Biochemist: How does an antibody hold a largely helical surface where leucines and a tyrosine sit among polar side chains and exposed backbone? The target is a phage gp6-like head-tail connector protein from Eubacteriales.

Its sequence is: MDKQKVKEYLRVDFDEDDGIIEQMMAAAENYIIAAVGKYDSSNEKANMLFMALVQDLYDNRTLMVTEQQKKRMSYTFGSIILQLQLQYEEVT

The starting antibody Fv, numbered sequentially along each chain, is: VH: QVQLQQSGPRLVRPSQTLSLTCAISGDSISKSKSLLSWIRQSPSRGLEWLGRTFVKNKSRDDYAVSVKSRITVNPDTSRNQFTLQLNSVTPEDTALYYCARLVLLDDEDNYLTMYWGQGTLVTVSS VL: QSALTQPASVSGSPGQSITISCTGTSSDIELSNLISWYQQHPDKAPKVLLYEVSKRPSGVSSRFSGSKSGNTASLTISGLQAEDQADYHCSSGAADFGQVFGGGTKLTVL

Predicted starting complex, target first:
Amino acid sequence: MDKQKVKEYLRVDFDEDDGIIEQMMAAAENYIIAAVGKYDSSNEKANMLFMALVQDLYDNRTLMVTEQQKKRMSYTFGSIILQLQLQYEEVT
Amino acid sequence: QVQLQQSGPRLVRPSQTLSLTCAISGDSISKSKSLLSWIRQSPSRGLEWLGRTFVKNKSRDDYAVSVKSRITVNPDTSRNQFTLQLNSVTPEDTALYYCARLVLLDDEDNYLTMYWGQGTLVTVSS
Amino acid sequence: QSALTQPASVSGSPGQSITISCTGTSSDIELSNLISWYQQHPDKAPKVLLYEVSKRPSGVSSRFSGSKSGNTASLTISGLQAEDQADYHCSSGAADFGQVFGGGTKLTVL
């Protein structure tokens, strides 16, 4: 996911937060990889999940995804997460 | 056309292991976007979800707290089937057992749908 | 004892609309989008009527609609027909947890 697109979504037009936004983007990507198996930035459902989590991290100034945030994502976006889990189930 | 066909004993004695099999036709469980589950139904508890497996990603398997210590759900990709194993049964485990398959359909953007087996009535008694 | 609360029975006359409620915790209902409704005729397996609160699978009549408000999910059947006489079950889940079901509702068409 492009940092400039993330900044547009967050409505941030200054550069002073670039460092923590990058950390929040990395934390969100790591959450998605753990939750569904990989992060595919071309997948619209994965990007919805990513942006929602980055917004939550930015609003709370949290640099790591908390267990409370993980539970909230699991309930609020449960259908999207389940669909992504099924899409990315390894096929042998 | 996807179908789920159940098999297994109708009578199990207390303390023994209940084993049921669900065979899937019309689609491959090793190549499909689906998860496999067992659900049971009794007059006293209604429908009760027992557990699920993602086949290839066993770390995401999950089981109901009420049976977690006694239950195993095992896929068998070579026979295109999956099994329920419930240990140390009591009369409280008497129920109509269903297998189910939740499938991600690839039309009009990833609809989820669920197929159910025909049901197997299992009685646990001496 | 069911994690979700449904009325034990409801009844209606042909042509009427009826609503079946499903009440749970905020985690199970208000926050969850993995809410489903199943129709079960006697001696048959349940069939999915609705998933993701209000989405209908292909082949399910538009007479069935779903919604939620607060901690209550609702199934509405409009234009009630004799073949709608059945048991109706709600369920809820989350990505990290399995499913929980309501106790079921017997619908009688008078």

Structural biologist: It has to combine greasy packing with hydrogen bonds. The light chain mainly covers target Ser74 to Ser79, and the heavy chain target Leu82 to Glu90. Every structure and effect here comes from computation, with nothing measured.

Biochemist: Would heavy-chain S34V with light-chain A95K and F97W leave binding unaffected?

Structural biologist: No, predicted binding drops. Light-chain Ala95 starts against target Ser74 and Ile81, bonding backbone to backbone with Ser74, so lysine may crowd it. Light-chain Phe97 touches target Tyr75, and heavy-chain Ser34 is peripheral. The mutant cannot be placed reliably, leaving the cause uncertain.

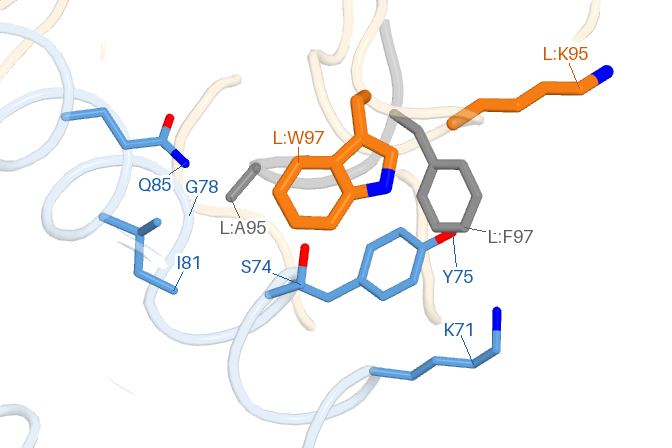
Light-chain A95K and F97W are overlaid on the parent's pose near target Ser74, Tyr75 and Ile81, with old side chains gray, new ones orange and the target blue. These views use one predicted model apiece and draw its polar contacts as dashes; only those that persist from model to model count as bonds in the text.

Biochemist: What do heavy-chain R60Y and light-chain F97V do to the interaction?

Structural biologist: Nothing notable; it is predicted to hold, and the parent stays. Heavy-chain Arg60 hydrogen-bonds to the backbone of target Ala34 and Ala35, whereas tyrosine reaches that of Val36 and Gly37, perhaps an even trade. Light-chain Val97 still touches target Tyr75.

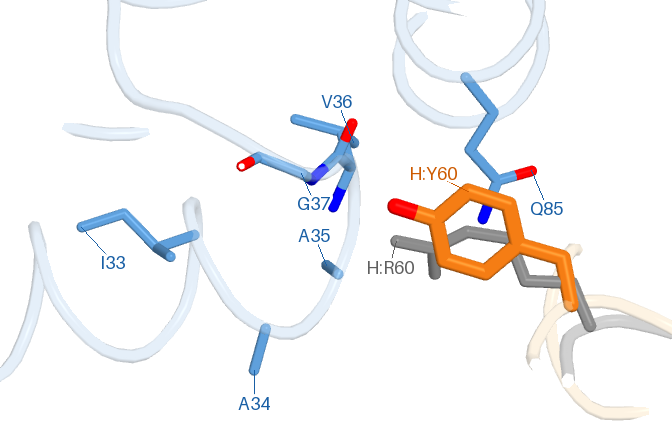
Heavy-chain R60Y is shown beside target Ala34 to Gly37 and Gln85.

Biochemist: How would you characterise light-chain S32R?

Structural biologist: Greatly improved predicted binding, making this the parent. Serine only grazes target Tyr75, while arginine lies against it. A long, positively charged side chain suits an aromatic ring, which may explain the gain.

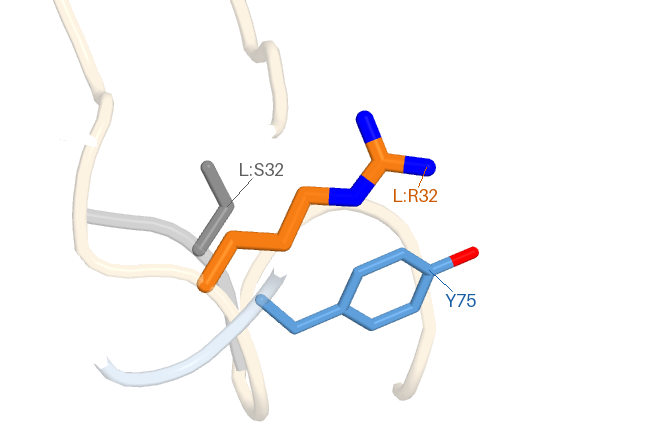
Light-chain S32R is shown with target Tyr75.

Biochemist: Would a heavy-chain L35A mutant lose its grip?

Structural biologist: Yes, its modelled grip loosens sharply and the pose changes. Leucine only brushes target Leu82 and Leu86, and alanine makes no lasting contact. I suspect the leucine supports the shape of the binding surface.

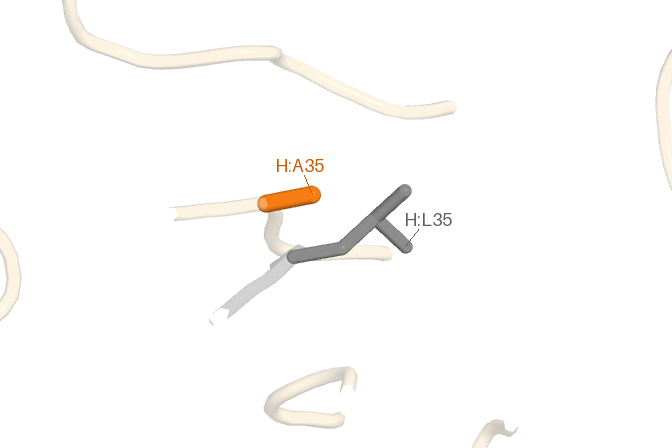
Heavy-chain L35A is shown with the parent overlaid on the mutant's pose.

Biochemist: Do light-chain N33D and F97Y make it bind better?

Structural biologist: Yes, predicted binding goes up, and both carry forward. Like asparagine, light-chain Asp33 bonds to the backbone of target Tyr75, Gly78 and Ser79. It gives up a bond to Thr76 but nestles against Gly78, as light-chain Ala95 now does. Light-chain Tyr97 makes no stable contact. A carboxylate may suit backbone NH groups here, though neither mutation is isolated.

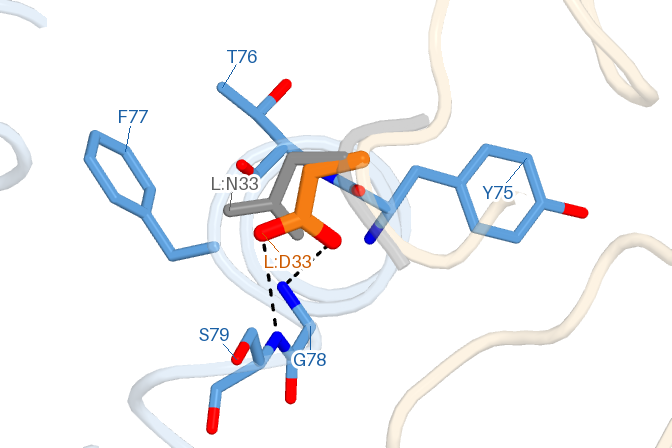
Light-chain N33D is shown along target Tyr75 to Ser79.

Biochemist: Is it true that light-chain D33H leaves binding unaffected?

Structural biologist: No, binding is expected to drop. Histidine keeps only the backbone bond with target Tyr75, and heavy-chain Phe54 and Leu102 lose their packing against target Leu82. The ring probably fits poorly where aspartate tucks in.

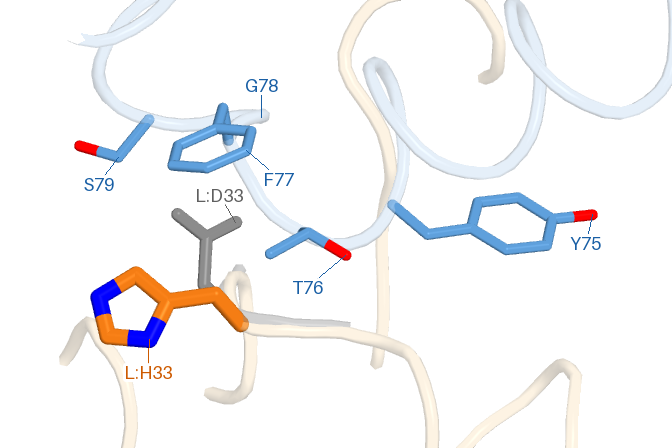
Light-chain D33H is shown beside target Tyr75 to Ser79.

Biochemist: What do light-chain D33S and D96N do?

Structural biologist: They loosen the predicted interaction. Light-chain Ser33 still bonds to target backbone, but loses the Ser79 bond and the packing along Thr76 to Gly78. Light-chain Asn96 bonds to target Ser74 through its backbone, where aspartate uses its side chain. Either lost carboxylate could matter.

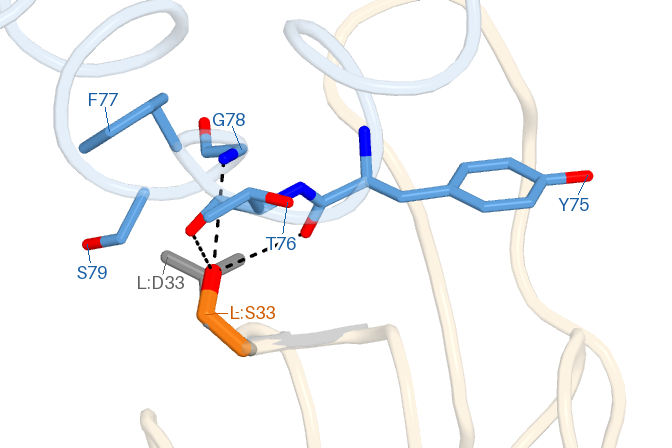
Light-chain D33S is shown with target Tyr75 to Ser79.

Biochemist: What is the outcome of heavy-chain Y111V and M114E with light-chain Y97F?

Structural biologist: Improved computed binding, so this becomes the parent, with light-chain Phe97 restored. Heavy-chain Tyr111 skims target Gln83, and none of the new residues touches the target consistently. The contacts don't explain this gain.

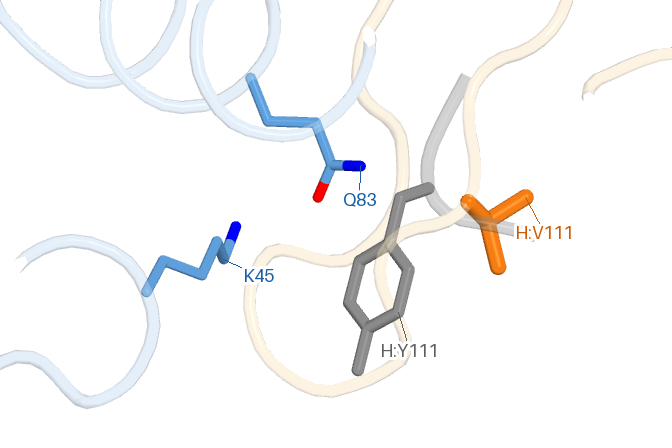
Heavy-chain Y111V is shown near target Lys45 and Gln83.

Biochemist: Would heavy-chain R60V cost it grip?

Structural biologist: Yes, the predicted loss is large. Valine still meets target Val36 and Gln85 but cannot make arginine's bond to the Ala35 backbone. Heavy-chain Leu104 also lets go of target Gln87, and heavy-chain Leu112 of Gln83, although heavy-chain Asn57 gains contacts. The damage may lie in that wider rearrangement.

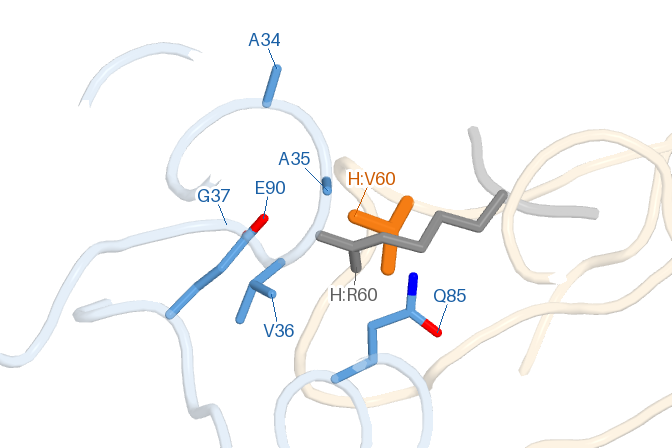
Heavy-chain R60V is shown with target Ala35, Val36 and Gln85.

Biochemist: Does it bind better with light-chain D33I and E52L?

Structural biologist: No, it is predicted to bind far worse. Light-chain Asp33 bonds to the backbone of target Gly78 and Ser79, and light-chain Glu52 to Ser79 itself. Their greasy replacements hardly reach the target, plausibly leaving these polar groups without partners.

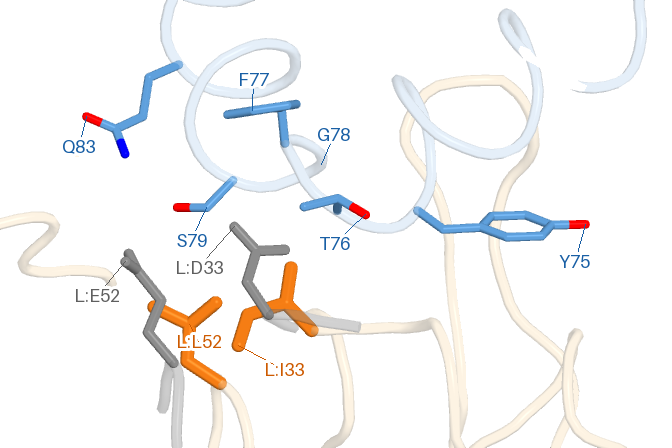
Light-chain D33I and E52L are shown with target Tyr75 to Ser79 and Gln83.

Biochemist: Would heavy-chain S32R and R60N leave binding as it is?

Structural biologist: Yes, essentially unaffected in the prediction, and the parent stays. Heavy-chain Arg32 loses serine's faint contacts, and heavy-chain Asn60 only grazes target Ala35 and Gln85. So the Ala35 bond seems dispensable, unless new packing compensates, such as heavy-chain Lys33 against target Glu89.

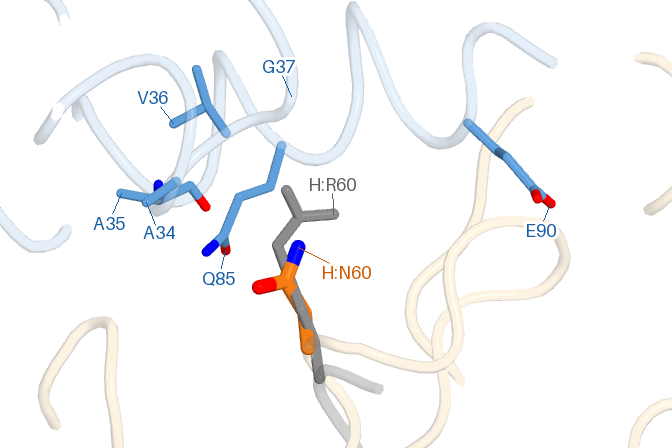
Heavy-chain R60N is shown near target Ala35, Val36 and Gln85.

Biochemist: Tell me what light-chain L31V and D96L do.

Structural biologist: They loosen the modelled interaction. Light-chain Val31 keeps target Tyr75 and adds a backbone bond with Thr76. Light-chain Leu96, however, leaves target Ser74 for Ile81, and neighbouring Ala95 loses Ser74 too. Releasing that serine is the likelier cause.

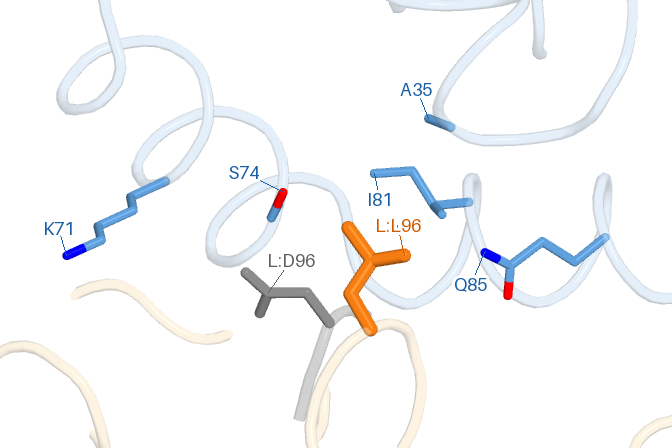
Light-chain D96L is shown with target Ser74 and Ile81.

Biochemist: How would you describe heavy-chain R60I with light-chain L34I and E52H?

Structural biologist: Impaired binding, as predicted here. Light-chain Ile34 keeps leucine's contacts, but heavy-chain Ile60 loses the bond to target Ala35, and light-chain His52 the bond to target Ser79. Packing alone may be a poor substitute, though the blame can't be divided.

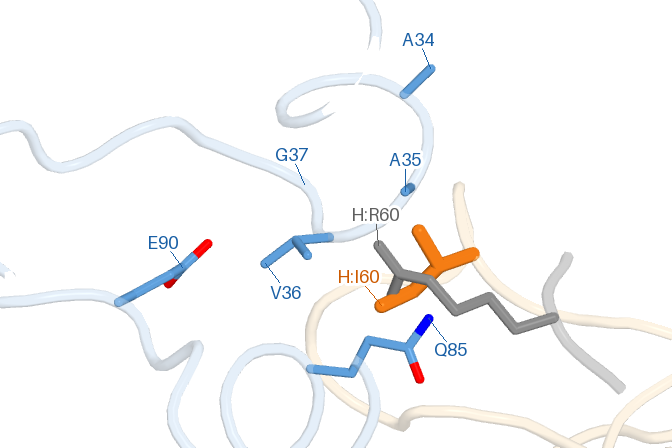
Heavy-chain R60I is shown beside target Ala35, Val36 and Gln85.

Biochemist: Would a mutant with heavy-chain K56S and D107L plus light-chain A95K lose grip?

Structural biologist: Yes, its predicted grip loosens. Heavy-chain Ser56 swaps packing against target Glu89 for bonds to Glu89 and Glu90, and heavy-chain Leu107 keeps aspartate's contacts. Light-chain Lys95 loses alanine's hold on target Ser74, Gly78 and Ile81, which may outweigh the new bonds.

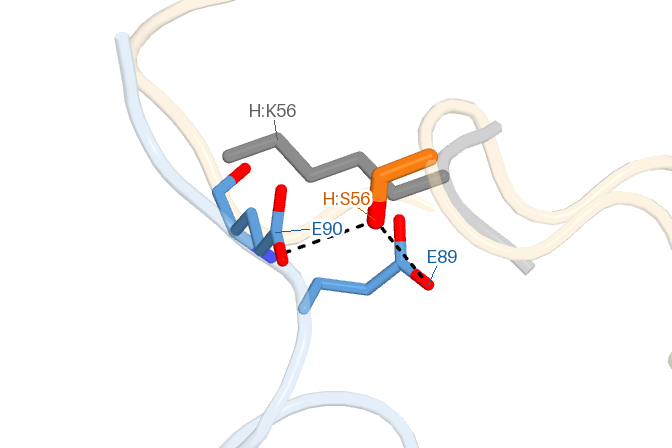
Heavy-chain K56S is shown with target Glu89 and Glu90.

Biochemist: Does heavy-chain S32R with light-chain R32S and A94G help?

Structural biologist: No, computed binding is worse. Light-chain Arg32 and Ala94 both rest against target Tyr75, which serine and glycine scarcely touch. Heavy-chain Arg32 again finds no stable partner. Uncovering the tyrosine probably accounts for the loss.

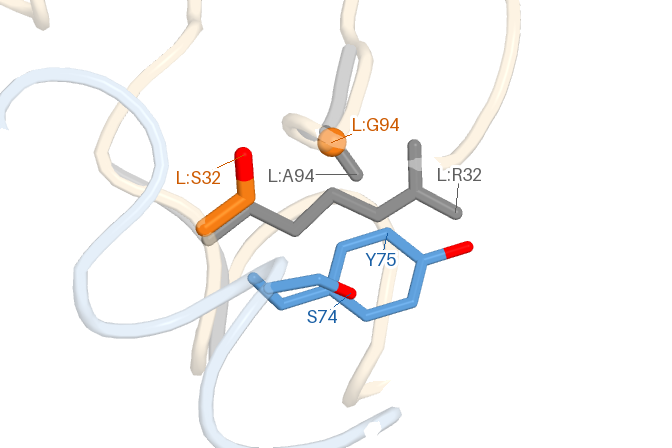
Light-chain A94G and R32S are shown with target Ser74 and Tyr75.

Biochemist: Is binding unaffected by heavy-chain F54H, L102M and D107Y?

Structural biologist: No, it is predicted to fall. Heavy-chain His54 gains a bond to target Glu89 but gives up phenylalanine's packing against Leu82 and Leu86, perhaps a poor exchange. Heavy-chain Tyr107 also loses a backbone bond to target Lys45, while heavy-chain Met102 stays marginal.

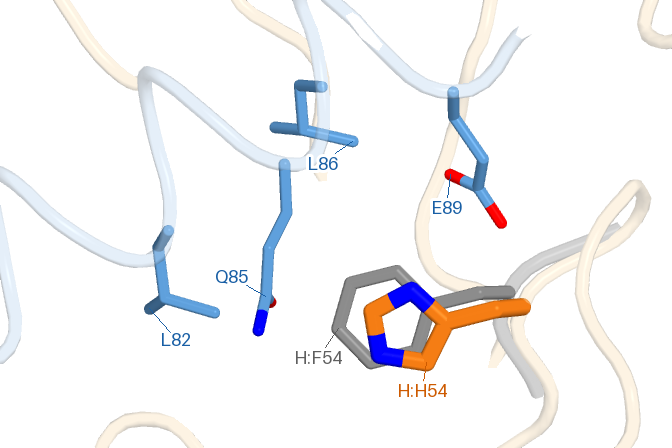
Heavy-chain F54H is shown with target Leu82, Gln85, Leu86 and Glu89.

Biochemist: Which design comes out best?

Structural biologist: The one carrying light-chain S32R and N33D with heavy-chain Y111V and M114E. It is predicted to bind far better than the start, with a confidently modelled interface.

Its sequence is: VH: QVQLQQSGPRLVRPSQTLSLTCAISGDSISKSKSLLSWIRQSPSRGLEWLGRTFVKNKSRDDYAVSVKSRITVNPDTSRNQFTLQLNSVTPEDTALYYCARLVLLDDEDNVLTEYWGQGTLVTVSS VL: QSALTQPASVSGSPGQSITISCTGTSSDIELRDLISWYQQHPDKAPKVLLYEVSKRPSGVSSRFSGSKSGNTASLTISGLQAEDQADYHCSSGAADFGQVFGGGTKLTVL

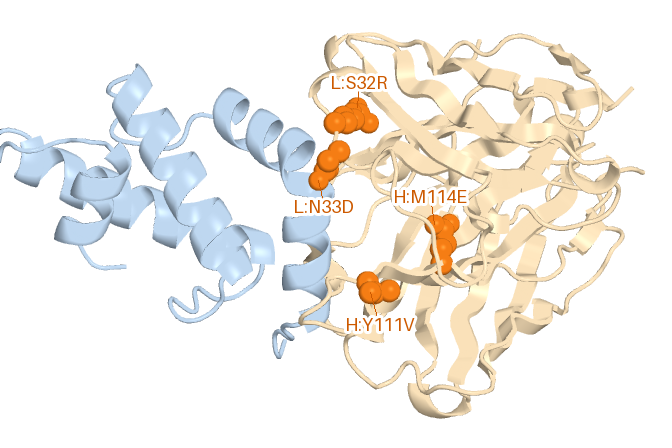
The whole final complex shows the target pale blue, the binder pale orange and the side chains changed from the start as orange spheres.

Biochemist: So what does this target want from a binder?

Structural biologist: On the light chain, the predictions favor covering target Tyr75 with Arg32, the clearest single gain, alongside the binder's Leu31 and Ala94. They favor light-chain Asp33 and Glu52 as hydrogen-bond partners around target Gly78 and Ser79, and small light-chain Ala95 with polar Asp96 at target Ser74.

On the heavy chain, they favor keeping Leu35 and the hydrophobic cover that Phe54 and Leu104 give target Leu86. Heavy-chain position 60 seems to prefer a side chain capable of hydrogen bonding: arginine, or tyrosine or asparagine in the combinations seen, rather than valine or isoleucine.

Although much of the evidence comes from combined mutations, the predictions argue against lysine at light-chain 95, histidine at light-chain 33, and greasy replacements for those light-chain carboxylates.